Scientist: How does this starting design, a 94-residue minibinder, sit on its target, a thioredoxin domain-containing protein from Planctomycetota?

Target: MADFKFLDAESLDTHLTTTAGLQLVHFGSSLVTSCNFMRRSLSIISPEFQGDLQMIEIELQLTQVEVVQRFQVRSLPTILIFKGDQIVERLERILLPAELRQFLQDTVSFHTEPGIVPKPKDQESSS

Starting binder: SEEIDRELKELLKLLKRRGGKKLDKEDREEVAKIAGRMIRRDVKEMFEEGFTAKEVLEILKDFKPMLKIMNPDLAEIVEEEVEEAIREVERRAQ

The predicted pose of the binder on its target:
Amino acid sequence: MADFKFLDAESLDTHLTTTAGLQLVHFGSSLVTSCNFMRRSLSIISPEFQGDLQMIEIELQLTQVEVVQRFQVRSLPTILIFKGDQIVERLERILLPAELRQFLQDTVSFHTEPGIVPKPKDQESSS
Amino acid sequence: SEEIDRELKELLKLLKRRGGKKLDKEDREEVAKIAGRMIRRDVKEMFEEGFTAKEVLEILKDFKPMLKIMNPDLAEIVEEEVEEAIREVERRAQ
């Protein structure tokens, strides 16, 4: 239940600059079959990544289309993974839960060192 | 740089006009047509990504009740389109 956080696209920049650690942002729509599948897949695997990355859902609305264009979101579903305000991974296709799990495990392993405090807020701007 | 999906944009536009009121018959038919094309495109992409027919069927069958919870008006409008997609995948699996 606390595994997903819903944000307006306009709030994303502020969230990224005020929150430490890896942030997975799923740009989707409840109107799109593949997006509902990806949201469900993320929900299924999210407990395995608690503490390693936070999952954020953005339900795309008509008034927000231009806002999300600056992240170059051109198709749905799109997953962006941020470290600070920097995009470190982009996934623009659907994956089965096992493949999605592997992708996220690799992402966390590559962008995090074992034994480092998981969410140091103060100085992550240097990533 | 490409624009966001045109069909999704049109669908969102039609649904936003609803404003909490029922769509008229013409708008409902247009929503069903757009949604049907989007569903078929998603199914095609799933097969291209290597999903099996059984996996695609589970996704479509799970989509129905989830859509009823998340967007009941759309679920009513597109029910036949989702059912037709299921039947088509079932036929291809035989």

Colleague: All structures and binding outcomes here are computed, not measured in an assay. The binder's first helix lies against target Leu31, Val32, Leu62 and Leu76. Its second helix meets target Thr33, Ser34, Arg93 and Ile94, while the following loop and third helix cover target Phe37 and Leu96. Each variant is built on and compared with the reference, the best design so far.

Scientist: Does changing binder leucine 15 to isoleucine improve binding?

Colleague: No, it's predicted to be roughly neutral, so the reference stays. Either side chain in this first-helix position only grazes target Leu31, which may be why the branching matters little.

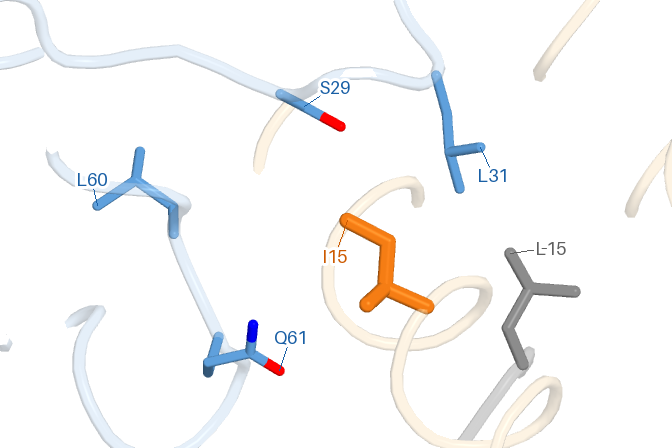
Leucine 15 to isoleucine near target Leu31 and Leu60, with the old binder laid onto the new pose, the old side chain gray, the new one orange and target residues blue. Each close-up shows one of several predicted models, with close polar atoms joined by dashes; the text follows the consensus of the predictions, so the two can differ.

Scientist: Is binding better after glutamate 49 to alanine, in the second helix, or not?

Colleague: Not better; predicted binding is about unchanged, and we keep glutamate. Alanine gives up a salt bridge to target Arg93, and binder Leu8 loses contact with target Val32. The bridge seems to add little, as is common where water competes for the charges.

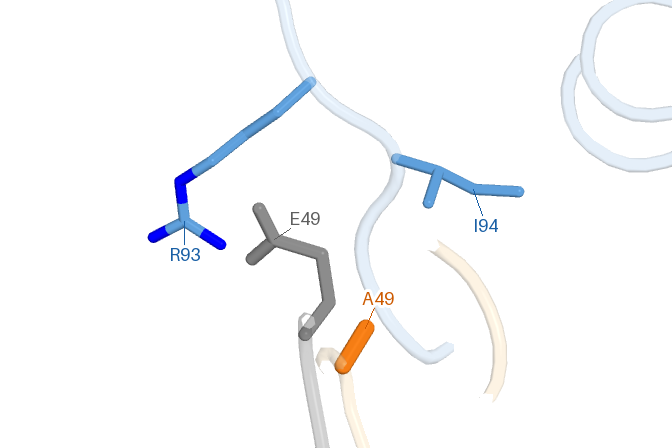
Glutamate 49 to alanine beside target Arg93 and Ile94.

Scientist: True or false: leucine 11 to lysine would boost affinity.

Colleague: False; predicted affinity falls sharply. Leucine rests against target Leu31 from the first helix, and a charged group probably suits that greasy neighbour poorly. The variant has no reliable placement, so its contacts are unknown.

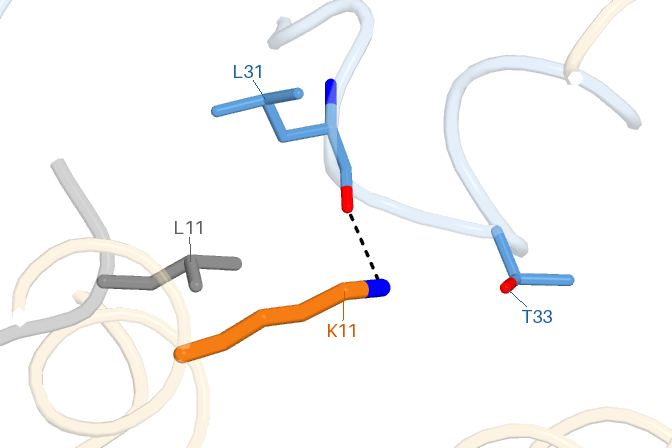
Leucine 11 to lysine near target Leu31 and Thr33.

Scientist: Does isoleucine 59 to tyrosine, in the third helix, improve binding?

Colleague: No, it makes predicted binding far worse. Isoleucine makes a hydrophobic contact with target Phe37. A larger ring with a polar tip may not fit there, though the new complex is too uncertain to show it.

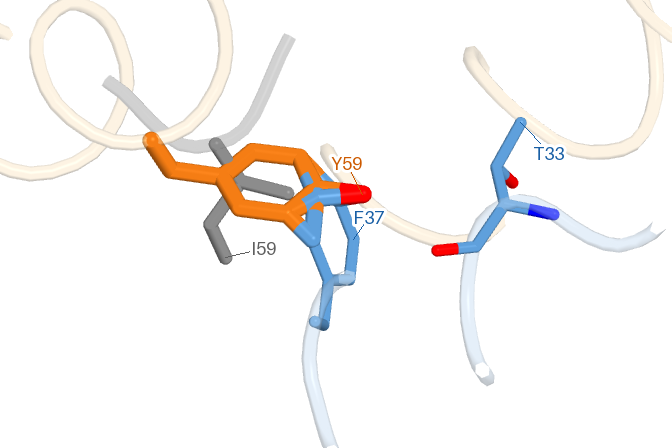
Isoleucine 59 to tyrosine near target Thr33 and Phe37.

Scientist: Is binding better after phenylalanine 63 to threonine, or not?

Colleague: It's predicted to be worse. The ring reaches from the third helix to target Thr33 and Asn36. Threonine may be too short to fill that space, but the model cannot settle how this variant docks.

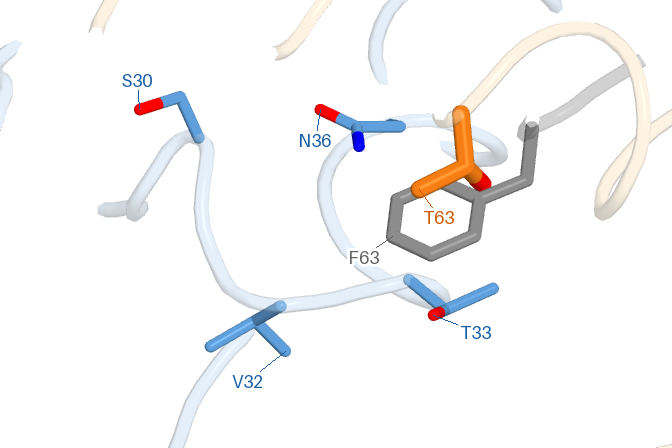
Phenylalanine 63 to threonine near target Thr33 and Asn36.

Scientist: True or false: phenylalanine 51 to methionine would raise affinity.

Colleague: False; computed affinity drops a long way, and the docking becomes uncertain. This binder loop residue starts against target Phe37 and Leu96. Methionine is hydrophobic too, so the ring's flat, rigid shape probably matters.

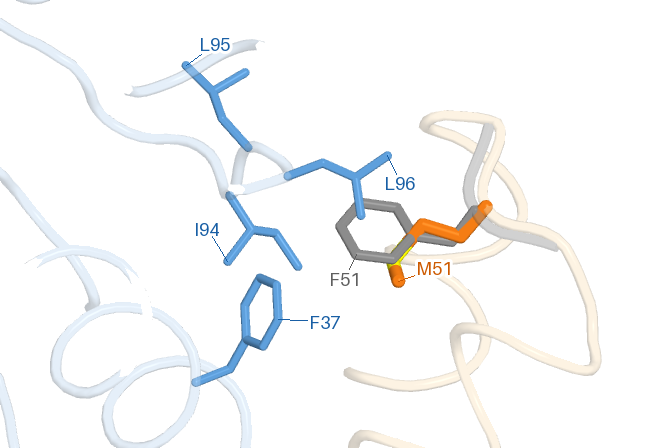
Phenylalanine 51 to methionine near target Phe37 and Leu96, with the variant laid onto the earlier pose.

Scientist: Does pairing leucine 15 to alanine with glutamate 49 to alanine improve binding?

Colleague: No, predicted binding is worse. Binder Ala15 loses the light contact with target Leu31, while Ala49 trades the bridge to target Arg93 for a brush with Ile94 and Leu96. Since the substitution at 49 is neutral alone, the cost probably comes from shortening residue 15, or from the combination.

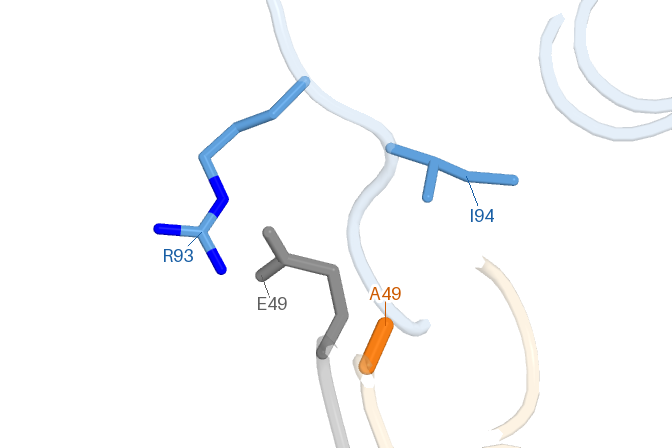
Glutamate 49 to alanine, one of the paired substitutions, near target Arg93 and Ile94.

Scientist: Is binding better after methionine 70 to glutamine, in the third helix, or not?

Colleague: Better, yes, in the prediction, and this replaces the starting design as the reference. Methionine only skims target Arg39, whereas glutamine hydrogen-bonds to target Ser30. Binder Phe51 also gains contact with target Leu95. An amide seems to make better use of this polar spot.

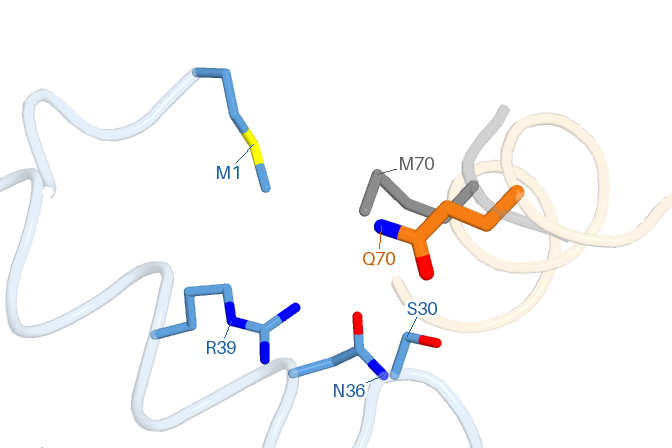
Methionine 70 to glutamine near target Ser30, Asn36 and Arg39.

Scientist: True or false: phenylalanine 51 to leucine with isoleucine 59 to valine would boost affinity.

Colleague: False; expected affinity goes down steeply, with no dependable pose. In the reference, binder Phe51 lies on target Ile94, Leu95 and Leu96, and binder Ile59 on target Phe37. Shrinking both may leave this hydrophobic patch underfilled, though their effects can't be separated.

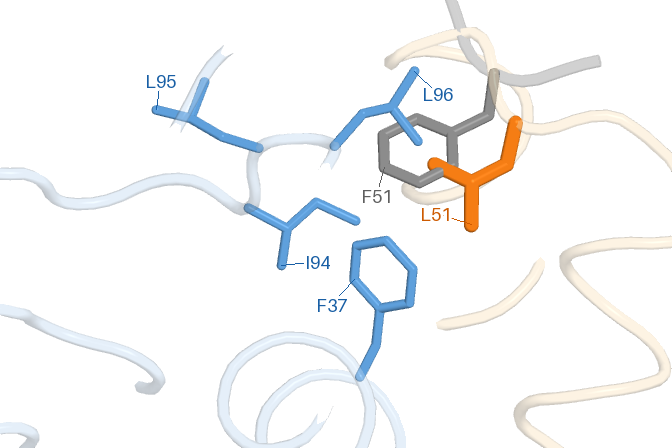
Phenylalanine 51 to leucine near target Phe37, Ile94, Leu95 and Leu96.

Scientist: Does glutamate 2 to proline, together with phenylalanine 63 to histidine, improve binding?

Colleague: Yes, predicted binding improves, and both join Gln70 in the reference. Binder Glu2 hardly reaches target Gln69, while proline, which often suits the start of a helix, rests on target Arg74. Histidine keeps a ring against target Thr33 and adds hydrogen bonds to it and Asn36. Binder Gln70 and Asn71 also gain contacts with target Ser30. Either substitution, or both, could be responsible.

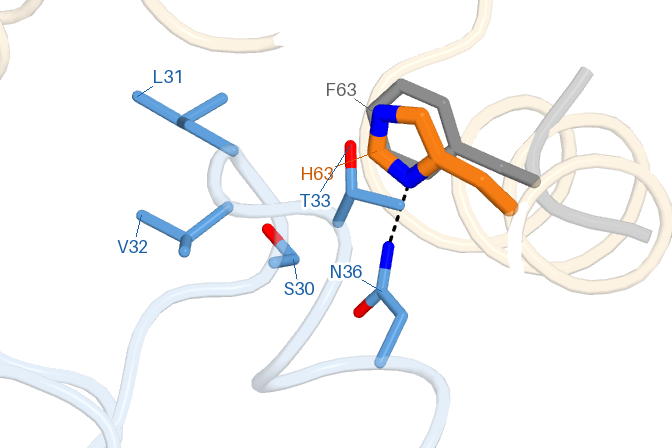
Phenylalanine 63 to histidine near target Leu31, Thr33 and Asn36.

Scientist: Is binding better after glutamate 49 to methionine plus leucine 74 to valine, or not?

Colleague: It's modelled as far worse. Methionine lies more snugly on target Arg93 and Ile94 than glutamate does, but valine, in the fourth helix, scarcely reaches leucine's partner, target Leu31. Binder Leu12 and Leu15 lose that partner too. Uncovering it is a plausible cause, although neither substitution is tested alone.

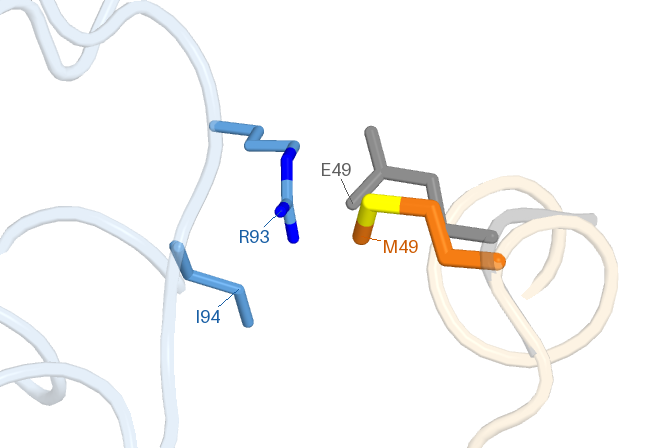
Glutamate 49 to methionine beside target Arg93 and Ile94.

Scientist: True or false: leucine 8 to glutamine, in the first helix, would increase affinity.

Colleague: False; predicted affinity is much lower. Leucine nestles against target Ser29, Leu31 and Val32. Glutamine instead hydrogen-bonds to Ser29, and binder Asn71 loses its bond to target Ser30. The new polar contact apparently cannot repay the lost hydrophobic packing.

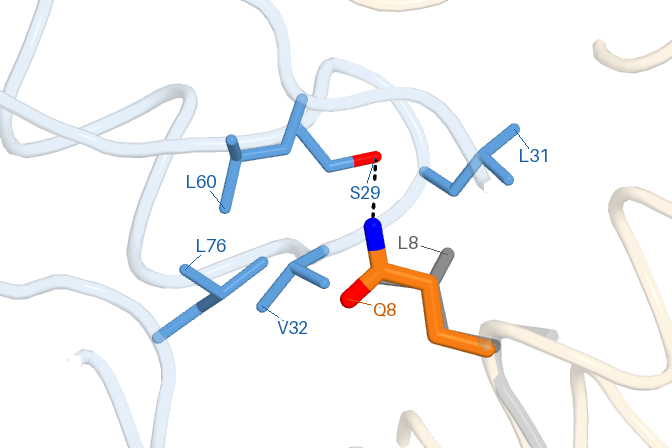
Leucine 8 to glutamine near target Ser29, Leu31 and Val32.

Scientist: Does leucine 8 to asparagine with isoleucine 59 to methionine improve binding?

Colleague: No, computed binding is far worse, and the new contacts can't be trusted. Asparagine brings another amide to the position facing target Leu31 and Val32, and methionine is a floppier partner for target Phe37. Either could hurt.

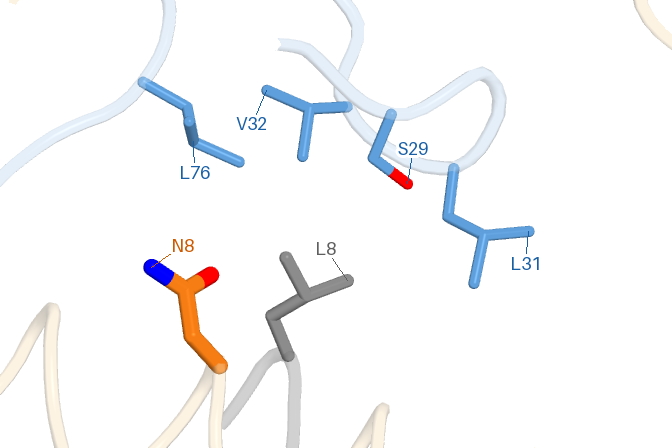
Leucine 8 to asparagine near target Ser29, Leu31 and Val32, with the variant laid onto the earlier pose.

Scientist: Is binding better after aspartate 42 to serine and proline 65 to alanine, or not?

Colleague: No, the prediction is worse. From the second helix, aspartate hydrogen-bonds to the backbone and side chain of target Ser34, while the shorter serine only brushes that area. Position 65, in the third helix, has no lasting target contact either way. Binder Ile4, Leu8 and Leu15 also lose contacts. The missing hydrogen bonds are a likely cause, but replacing proline could shift the fold too.

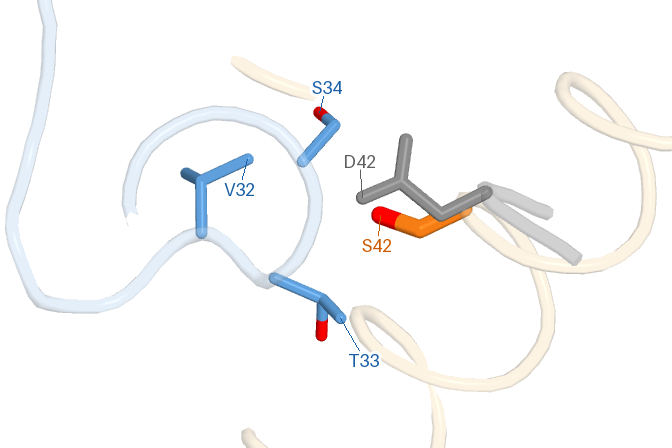
Aspartate 42 to serine near target Val32, Thr33 and Ser34.

Scientist: True or false: histidine 63 to tyrosine would boost affinity.

Colleague: False; modelled affinity drops heavily. Tyrosine touches target Thr33 and Asn36 but exchanges histidine's hydrogen bonds to them for a bond to the backbone of target Leu31. Binder Asp42 also loses a bond to target Ser34, as does binder Asn71 to target Ser30. The longer side chain may push its neighbours out of register.

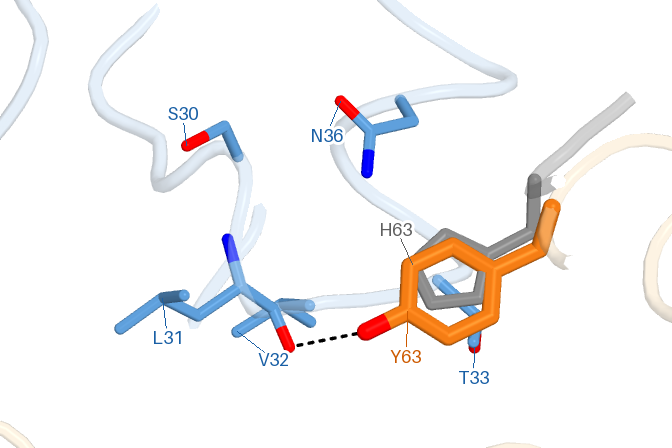
Histidine 63 to tyrosine near target Leu31, Thr33 and Asn36.

Scientist: Does aspartate 5 to tyrosine, in the first helix, improve binding?

Colleague: Yes, it's predicted to, and it enters the reference. Aspartate has no consistent partner, whereas tyrosine lies against target Leu60, Val68, Arg74 and Leu76. The backbone of binder Ser1 gains hydrogen bonds to target Ser75 and Leu76. Covering this largely hydrophobic patch seems to outweigh contacts lost by binder Ile4, Leu12 and Leu15.

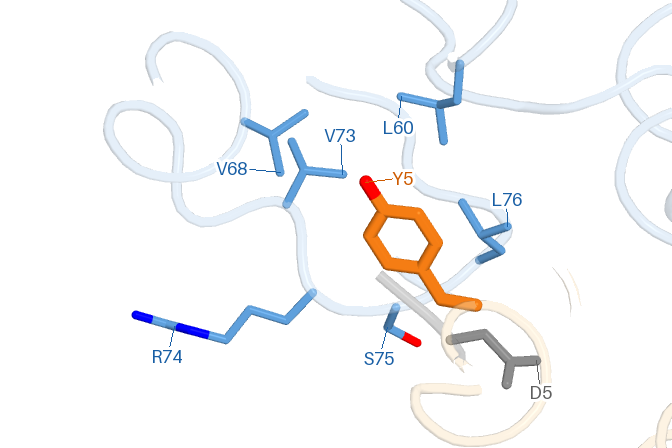
Aspartate 5 to tyrosine near target Leu60, Val68, Arg74 and Leu76.

Scientist: Is binding better after tyrosine 5 to leucine, or not?

Colleague: Not better; it's computed to be about level, so tyrosine stays. Leucine retains only target Arg74 and Leu76. Binder Ile4 also picks up that Leu76, while binder Lys9 leaves target Leu62. A sizeable hydrophobic side chain appears sufficient here, even without a ring.

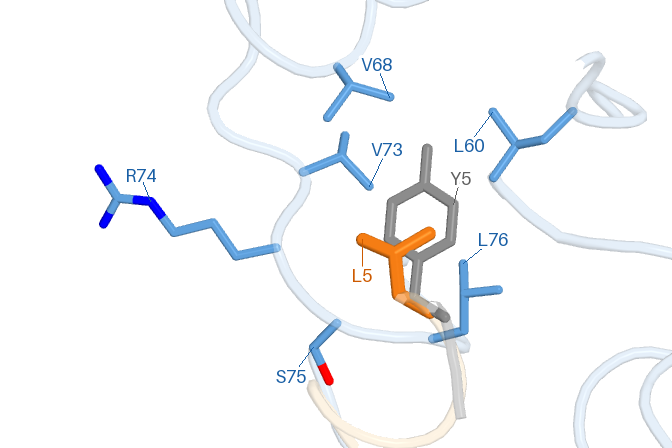
Tyrosine 5 to leucine near target Leu60, Val68, Arg74 and Leu76.

Scientist: True or false: lysine 22 to proline with methionine 66 to glutamate would raise affinity.

Colleague: False; predicted affinity falls greatly. Binder loop position 22 makes no stable target contact before or after. In the third helix, glutamate keeps methionine's contact with target Asn36 and adds salt bridges to target Arg39 and Arg40, but binder Ser1 and Pro2 lose their hold around target Ser75 and Leu76. These mixed changes don't clearly explain so large a drop, or say which substitution causes it.

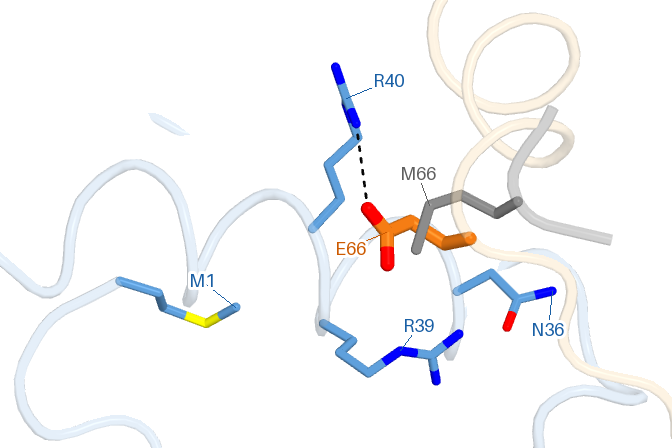
Methionine 66 to glutamate near target Asn36, Arg39 and Arg40.

Scientist: Which design comes out best overall?

Colleague: The one combining glutamate 2 to proline, aspartate 5 to tyrosine, phenylalanine 63 to histidine and methionine 70 to glutamine. It is predicted to bind far better than the start, with a confidently modelled interface.

Final binder: SPEIYRELKELLKLLKRRGGKKLDKEDREEVAKIAGRMIRRDVKEMFEEGFTAKEVLEILKDHKPMLKIQNPDLAEIVEEEVEEAIREVERRAQ

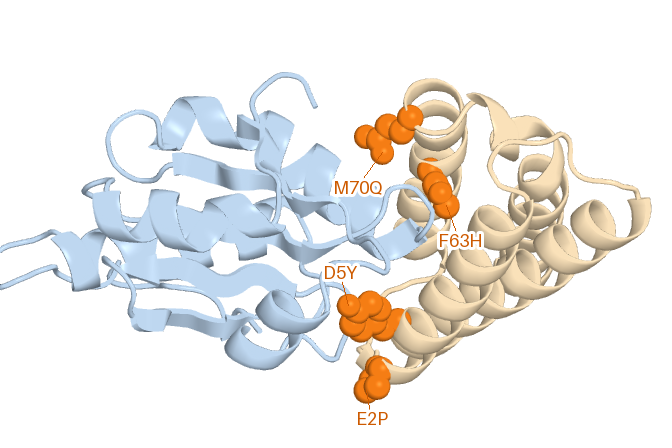
The whole final complex, with the target pale blue, the binder pale orange and side chains that differ from the start as orange spheres.

Scientist: So what does this target want from a binder?

Colleague: The predictions favor closely fitted hydrophobic side chains: binder leucines 8, 11 and 74 around target Leu31, binder Ile59 on target Phe37, and binder Phe51 on target Ile94 and Leu96. They also favor tyrosine or leucine at binder position 5, facing target Arg74 and Leu76. For the polar sites, they favor hydrogen-bonding groups of suitable reach: binder Asp42 for target Thr33 and Ser34, binder Gln70 beside target Ser30, and binder His63 for target Thr33 and Asn36, though its gain over phenylalanine is seen only alongside binder Pro2.

They argue against polar or charged replacements at binder positions 8 and 11, giving up the ring at 51, tyrosine at 59 or 63, and threonine at 63. Salt bridges alone are a poor guide: the one to target Arg93 appears dispensable, and a variant that gains others can still fare much worse.